The target is a bacterial type II toxin-antitoxin system mRNA interferase toxin of the RelE/StbE family.

Target sequence: MRQSVFTNKFRKDYKLCAKRGWRLGRLQNAIRLIENDADVPDALRPHKLAGAYSGYWECHIAPDWLLIYWLDDEANTVVFERTGSHADLFG

Starting nanobody, numbered sequentially along the chain: QVQLVESGGGLVQAGGSLRLSCAASGSISNIAFMGWYRQAPGKQRELVAVILNGVGTEYADSVEGRSTISSDNAKNTVYLQLSSLKPEDTAVYYCNAEDFDDDDDDDDDDYWGQGTQVTVSS

Backbone model:
Amino acid sequence: MRQSVFTNKFRKDYKLCAKRGWRLGRLQNAIRLIENDADVPDALRPHKLAGAYSGYWECHIAPDWLLIYWLDDEANTVVFERTGSHADLFG
Amino acid sequence: QVQLVESGGGLVQAGGSLRLSCAASGSISNIAFMGWYRQAPGKQRELVAVILNGVGTEYADSVEGRSTISSDNAKNTVYLQLSSLKPEDTAVYYCNAEDFDDDDDDDDDDYWGQGTQVTVSS
């Protein structure tokens, strides 16, 4: 089981998601799965990002609700970097 | 405005346990996260644990496996259970909370308690 780190950007993003009325239970469920699973379920469609986010993973909380994170295997830690819509995260 | 009151600190023997409480009052319907920081003499304030309401928890490496943060929404109270205490855990522990309604700098919506002293002897 990995330890979770929530960046300052993630904390701002999560507040925006809640303010929009998005169901935080979906985000919580995805976070729990990533914390506990070496193999994130296919339903979350996890994949690696490129370019500016090289080294990061992306998964889908809902159709236009993304979660961006990276894994620090040496520290047994997952760092949750960003969450939100494609427009929020990529412009 | 939100007011935070810590309690549960004190003197405890190494290997012992304490439960810290942080009760929030005032305009508290919009608290996004609550957490605990600590500051030992001559050191910078550091995160101990935080709970993001409806999302998850984060623990500092120094207390991982020896602490549990939890909340009682009916009482608007957050708890930090500390166990297997070490002299290195001696510090002033501060409760911190942040509001969902922060549209700009977090400093305006950050709330801090007065701090509670934890002293771990021998």
């Amino acid at each position: 089981m990995r330890q979770s780190v929530f960046t300052n950007k993630f904390r701002k993003d999560y507040k925006l998601c809640a303010k929009r009325g998005w169901r935080l239970g979906r985000l919580q469920n995805a976070i729990r799965l990533i914390e506990n699973d070496a193999d994130v379920p296919d339903a979350l469609r996890p994949h690696k990002l490129a370019g500016a986010y090289s080294g990061y993973w992306e998964c889908h909380i809902a159709p236009d609700w993304l979660l961006i994170y990276w894994l620090d295997d040496e520290a047994n830690t997952v760092v949750f970097e960003r969450t939100g819509s494609h427009a929020d995260l990529f412009g | 405005q939100v007011q935070l009151v810590e309690s549960g600190g004190g003197l405890v023997q190494a290997g012992g346990s304490l439960r810290l409480s942080c009760a929030a009052s005032g305009s508290i319907s919009n608290i996004a996260f609550m957490g605990w920081y600590r500051q030992a003499p001559g050191k910078q304030r550091e995160l101990v644990a935080v709970i993001l309401n409806g999302v998850g928890t984060e623990y500092a490496d120094s207390v991982e496996g020896r602490s549990t943060i939890s909340s009682d929404n009916a009482k608007n109270t957050v708890y930090l259970q500390l166990s297997s205490l070490k002299p290195e855990d001696t510090a002033v522990y501060y409760c911190n909370a942040e509001d969902f309604d922060d549209d700009d700098d977090d400093d305006d919506d950050d709330y801090w308690g007065q701090g509670t002293q934890v002293t771990v002897s021998s």

All structures and outcomes here come from computed predictions, not measurements.

## Trial 1: Positions 52, 102 and 103

Changing the binder's L to G at position 52, D to S at position 102 and D to E at position 103 was predicted to strongly disfavor binding. In CDR2, L52 had rested against the target's aromatic F6, F10 and Y14, while D102 and D103 in CDR3 formed salt bridges with the target's K15 and K19, respectively. The variant could not be placed reliably. Glycine removes a hydrophobic side chain and serine a charge, so either could have contributed.

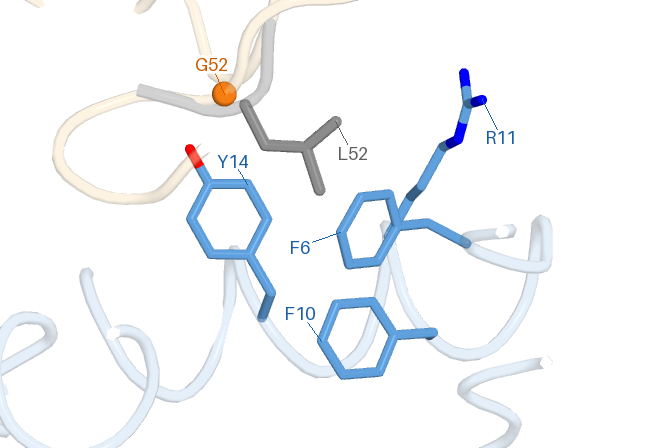
L to G at position 52 near target F6, F10, R11 and Y14, overlaid on the earlier pose, with the old side chain gray, the new residue orange and the target blue. Only one of the repeated predictions is pictured each time, with dashes for its possible hydrogen bonds; the text goes by what most predictions agree on, which may be fewer bonds.

## Trial 2: Positions 52, 57 and 58

With L to H at position 52, T to L at position 57 and E to Q at position 58, predicted recognition of the target was much poorer. T57 had only grazed the target, but E58 lay along its S4, V5 and F6, hydrogen-bonded to the F6 backbone and formed a salt bridge with its R11. No dependable pose emerged. Glutamine lacks the charge for that bridge, and histidine is more polar than leucine, but their effects could not be separated.

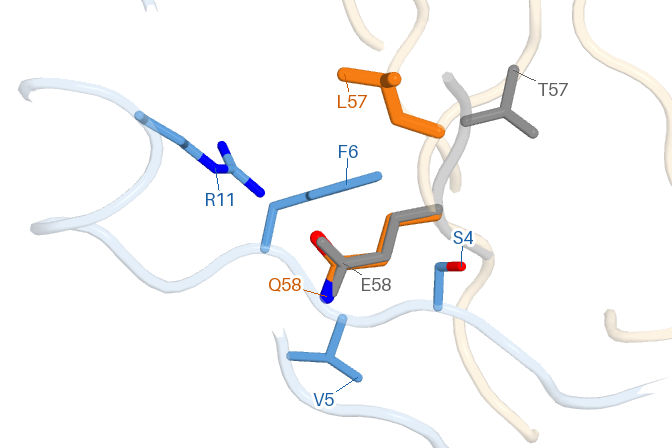
E to Q at position 58 and T to L at position 57, overlaid on the earlier pose near target S4, V5, F6 and R11.

## Trial 3: Position 103

When D to Y at position 103 was introduced, predicted binding was essentially unchanged, and the starting design was kept. The salt bridge to the target's K19 gave way to a tyrosine lying against the same lysine. Either the new contact compensated or the bridge had contributed little.

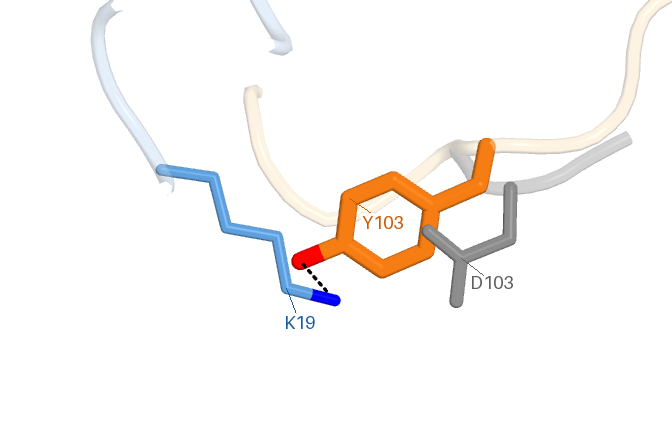
D to Y at position 103, beside target K19.

## Trial 4: Positions 30, 34 and 109

Once N to D at position 30, M to L at position 34 and D to N at position 109 were made, the binder was expected to grip the target more tightly. This became the best design so far, and all three substitutions were carried forward.

None of these residues, two in CDR1 and one in CDR3, touched the target consistently before or after. However, the binder's F33, already against the target's R11, now also met its Y14 and K15. CDR1 may have settled differently, though no one substitution could be credited.

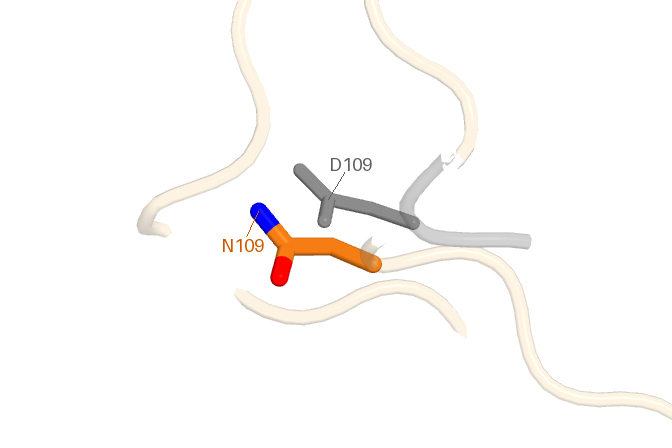
D to N at position 109, with no target residue close enough to draw.

## Trial 5: Position 33

Substituting F to Y at position 33 in CDR1 strongly disfavored binding in the prediction. F33 had nestled against the target's R11, Y14 and K15, and the tyrosine variant found no convincing fit. Since the only addition was a hydroxyl group, the site may lack room for it or a partner to hydrogen-bond with it.

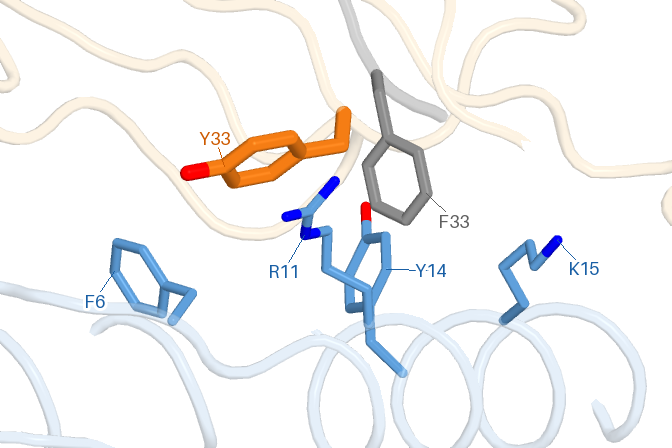
F to Y at position 33, among target F6, R11, Y14 and K15.

## Trial 6: Positions 57, 99 and 101

In the variant with T to I at position 57, D to H at position 99 and D to N at position 101, modelled recognition was far poorer. The original residues had only brushed the target: T57 at its S4 and F6, D99 at its K15 and D101 at its K19. Such light contacts did not explain the loss of a reliable pose. Removing two negative charges near lysines, or disturbing CDR3's shape, might have mattered.

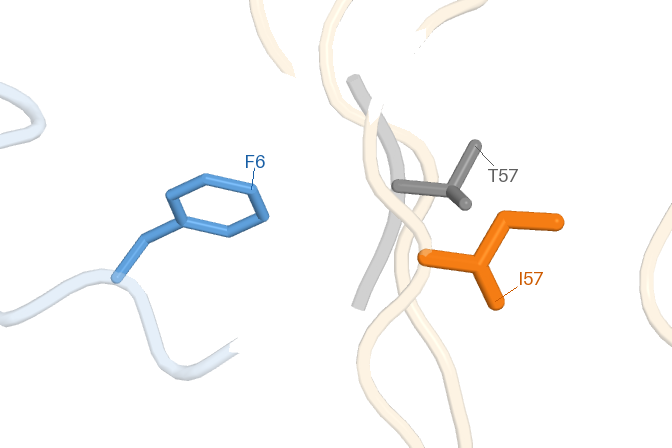
T to I at position 57, near target F6.

## Trial 7: Positions 32, 55 and 58

When A to W at position 32, V to I at position 55 and E to N at position 58 entered the best design so far, predicted binding was greatly weakened. A32 had sat against the target's K15 and made a backbone hydrogen bond to its Y14, while V55 met its F6, Y14 and L27. The new arrangement was uncertain. Larger side chains may have crowded these spots, and N58 could not supply a salt bridge to the target's R11.

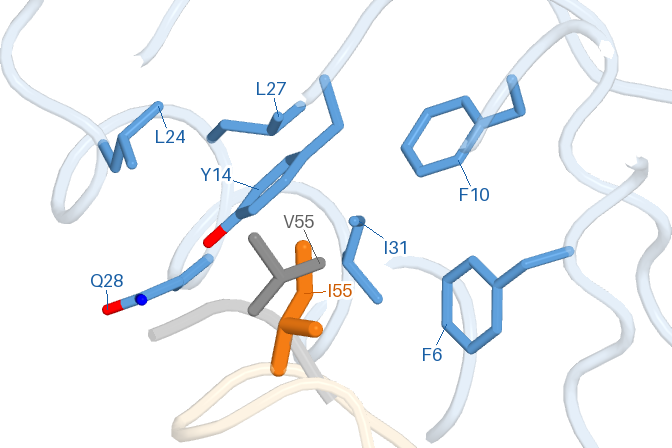
V to I at position 55, with target F6, F10, Y14, L24, L27, Q28 and I31.

## Trial 8: Position 100

With F to K at position 100, the binder was predicted to hold the target far more loosely. This CDR3 ring had covered the target's Y14, K15 and A18, and the variant had no well-defined pose. Lysine probably fitted badly because it replaced a broad nonpolar surface with a positive charge beside the target's own lysines.

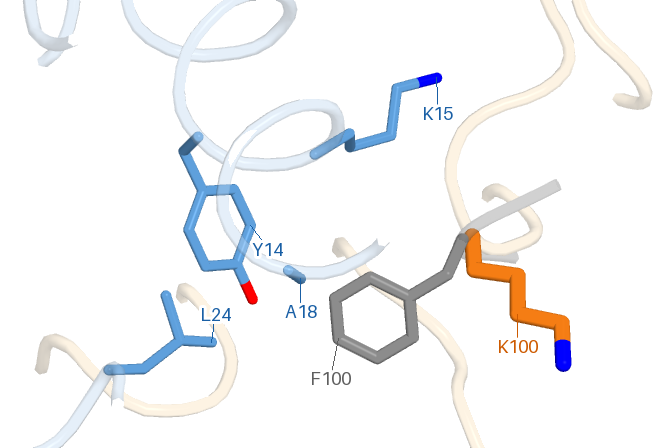
F to K at position 100, overlaid on the earlier pose near target Y14, K15, A18 and L24.

## Trial 9: Positions 53, 58 and 102

Together, N to P at position 53, E to N at position 58 and D to E at position 102 were computed to strongly disfavor binding. N53 had made a backbone hydrogen bond to the target's Y14, whereas D102 by now only skimmed its K15. No trustworthy complex resulted. Proline constrains the backbone and lacks an amide hydrogen, but the charge lost at position 58 was an equally plausible cause.

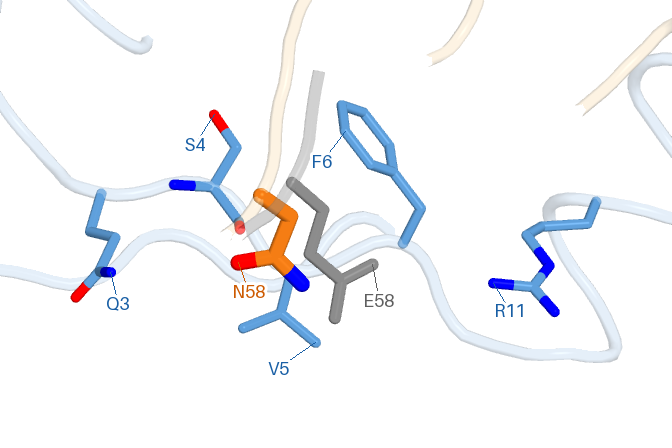
E to N at position 58, with target Q3, S4, V5, F6 and R11.

## Trial 10: Position 58

In the variant with E to A at position 58 alone, predicted recognition was much poorer. Alanine still touched the target's F6, but lost the contact with V5, the hydrogen bond to the F6 backbone and the salt bridge with R11. Glutamate's reach and charge appeared to let it tie the target's strand and helix to CDR2 at once, consistent with the earlier glutamine and asparagine variants.

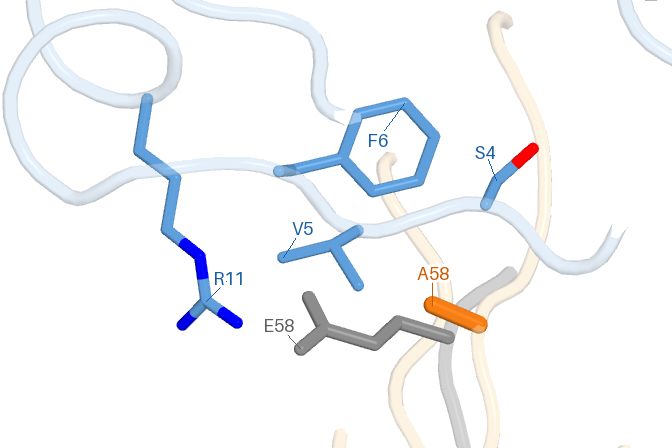
E to A at position 58, with target S4, V5, F6 and R11.

## Trial 11: Position 52

Introducing L to F at position 52 left modelled binding about the same, and leucine was retained. Phenylalanine preserved the contacts with the target's F6, F10 and Y14 and also reached its R11. This aromatic patch seemed to accept either hydrophobic side chain without rewarding the larger one.

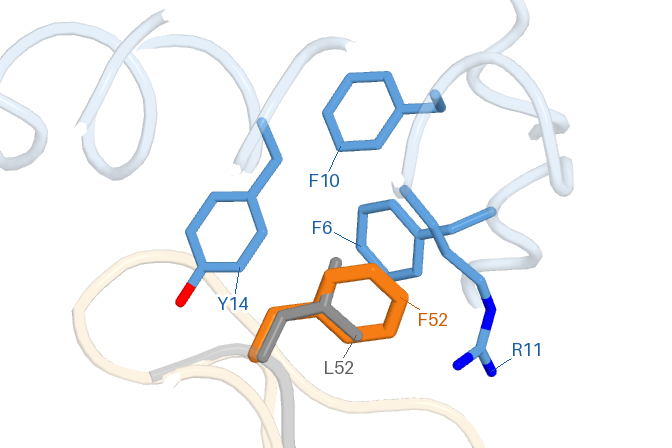
L to F at position 52, with target F6, F10, R11 and Y14.

## Trial 12: Positions 58, 98 and 102

Once E to N at position 58, E to D at position 98 and D to E at position 102 were made, the expected grip was far looser. E98 in CDR3 had formed a salt bridge with the target's K15, and the variant could not be positioned with confidence. Aspartate might have fallen short of that lysine, but losing E58 could have been enough by itself.

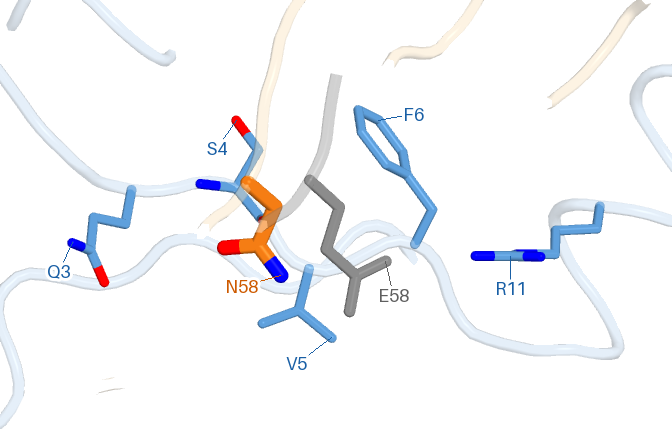
E to N at position 58, near target Q3, S4, V5, F6 and R11.

## Trial 13: Position 98

On its own, E to A at position 98 strongly disfavored predicted binding. Alanine could not form the salt bridge to the target's K15, and no reliable pose remained. The many aspartates nearby in CDR3 did not compensate, suggesting that the placement of this charge mattered.

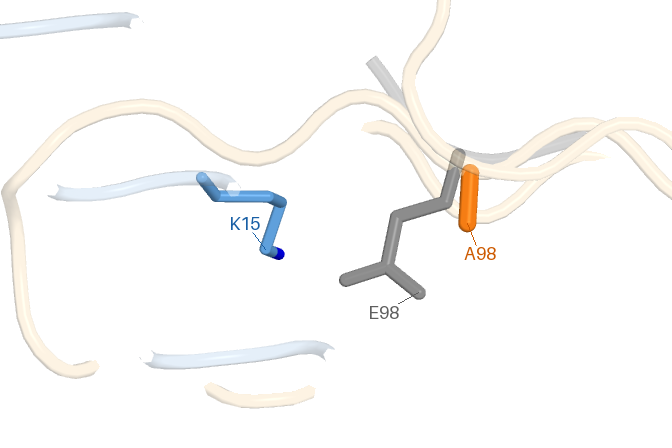
E to A at position 98, overlaid on the earlier pose beside target K15.

## Trial 14: Positions 58, 98 and 101

With E to I at position 58, E to W at position 98 and D to Q at position 101, computed recognition was much poorer. The glutamates that had paired with the target's R11 and K15 both became hydrophobic, and the binding arrangement was unresolved. Added bulk apparently could not replace those charges, while the effect of Q101 remained unknown.

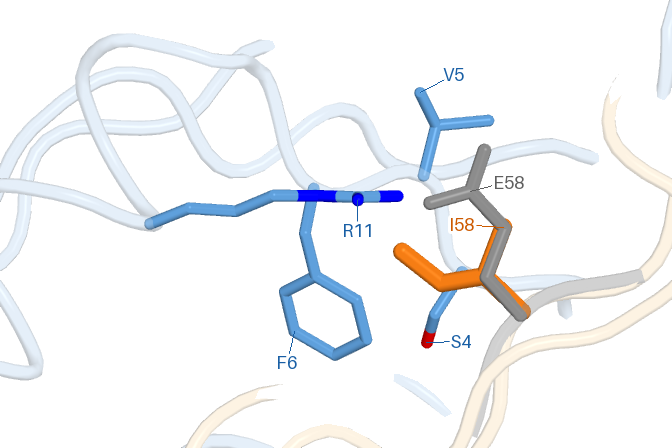
E to I at position 58, overlaid on the earlier pose near target S4, V5, F6 and R11.

## Trial 15: Position 31

When I to F at position 31 was introduced, predicted binding improved greatly. The substitution was carried forward, making this the best design so far.

Neither residue at this CDR1 position made lasting contact with the target. Instead, D99 and D101 in the binder's CDR3 gained backbone hydrogen bonds to the target's K15. The larger ring may have helped position the neighboring loop, although the contacts did not reveal how.

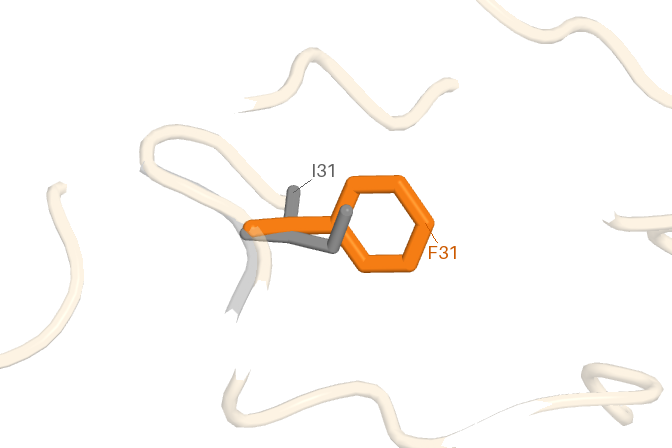
I to F at position 31, with no target residue near enough to show.

## Trial 16: Positions 32, 52 and 55

After A to I at position 32, L to M at position 52 and V to Y at position 55, the binder was expected to grip far more loosely. All three original residues had touched the target's Y14, with V55 also meeting its L24 and L27. The variant yielded no credible pose. Extra bulk at positions 32 and 55 may have crowded Y14, though methionine's part could not be excluded.

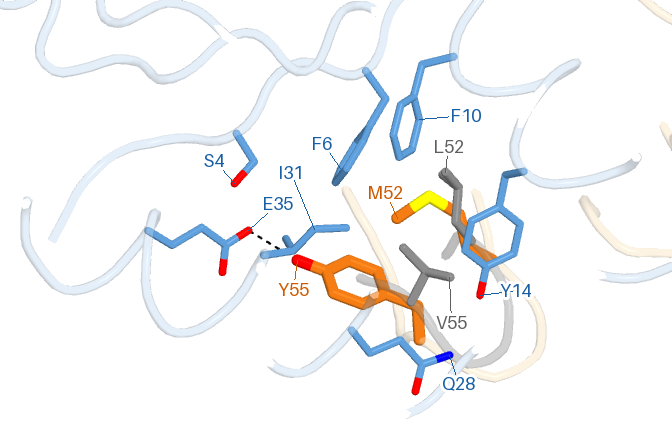
V to Y at position 55 and L to M at position 52, with target S4, F6, F10, Y14, Q28, I31 and E35.

## Trial 17: Positions 32, 100 and 101

Combining A to V at position 32, F to Q at position 100 and D to N at position 101 was predicted to strongly disfavor binding. V32 kept alanine's contacts with the target's Y14 and K15. Q100, however, only grazed the target's A18 and K19, giving up the ring's broad contact, and the backbone hydrogen bonds from binder positions 99 and 101 to K15 disappeared. That pointed to CDR3, without isolating either substitution there.

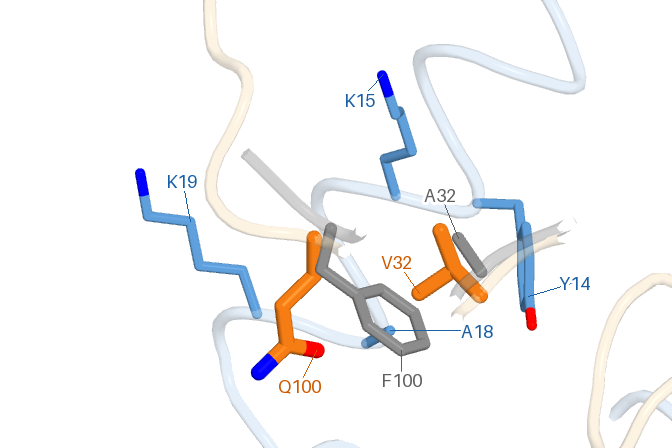
A to V at position 32 and F to Q at position 100, with target Y14, K15, A18 and K19.

## Trial 18: Positions 58, 100 and 104

In the variant with E to A at position 58, F to Y at position 100 and D to Q at position 104, predicted recognition was far poorer. Y100 stayed against the target's K15 and A18 and hydrogen-bonded to its Y14, while position 104 had no consistent contact either way. A58 again retained only the target's F6. Because that substitution had been so costly alone, tyrosine could not be judged separately.

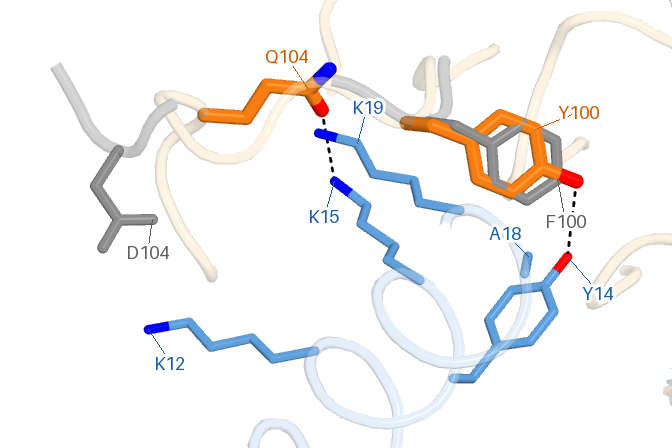
F to Y at position 100 and D to Q at position 104, with target K12, Y14, K15, A18 and K19.

## Trial 19: Positions 50, 53 and 98

When V to D at position 50, N to I at position 53 and E to Y at position 98 were introduced, modelled binding was greatly weakened. V50 had lightly touched the target's R11, N53 had made a backbone hydrogen bond to its Y14, and E98 had paired with its K15. No dependable pose was found. Losing the E98 salt bridge was a likely contributor, given the alanine result, but the CDR2 substitutions may also have hurt.

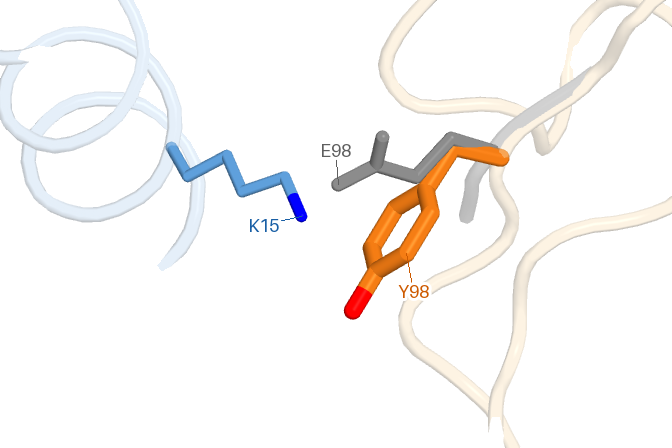
E to Y at position 98, overlaid on the earlier pose beside target K15.

## What the predictions favor

The best design overall came from trial 15 and carried N to D at position 30, I to F at position 31, M to L at position 34 and D to N at position 109. Its interface was modelled confidently, and its predicted binding was far better than the starting design's.

Final sequence: QVQLVESGGGLVQAGGSLRLSCAASGSISDFAFLGWYRQAPGKQRELVAVILNGVGTEYADSVEGRSTISSDNAKNTVYLQLSSLKPEDTAVYYCNAEDFDDDDDDDDNDYWGQGTQVTVSS

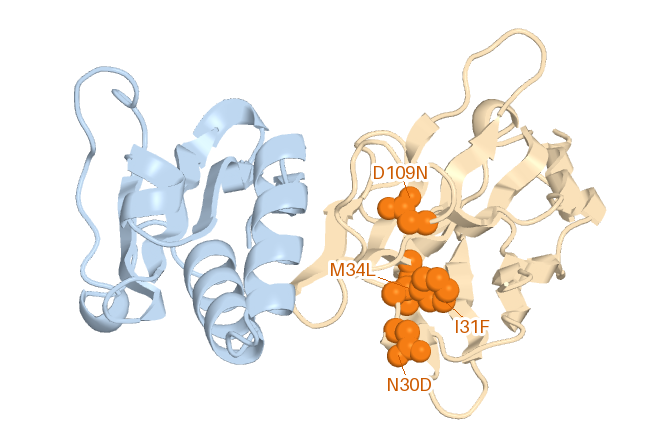
The whole final complex, with the target pale blue, the binder pale orange and the side chains that differ from the start as orange spheres.

The predictions favored a binder that met the target's aromatic patch with hydrophobic side chains and its positive charges with well-placed acids. The clearest requirements were E58, reaching the target's R11 and F6 backbone, and E98, pairing with its K15. Phenylalanine suited binder positions 33 and 100, around the target's Y14 and K15, while either leucine or phenylalanine served at position 52.

The binder's compact A32 and V55 and the backbone hydrogen bond from N53 also engaged the target's Y14, though these were only tested in combinations. Farther out, the final binder's E64 hydrogen-bonded to the target's Q3 and its D102 paired with K19, while position 103 had tolerated losing its charge.

The gains came from positions without lasting target contact, most clearly F31, so supporting residues were worth varying. Above all, the predictions argued against removing the glutamate at position 58 or 98, adding a hydroxyl at position 33, or replacing the ring at position 100 with a positive charge.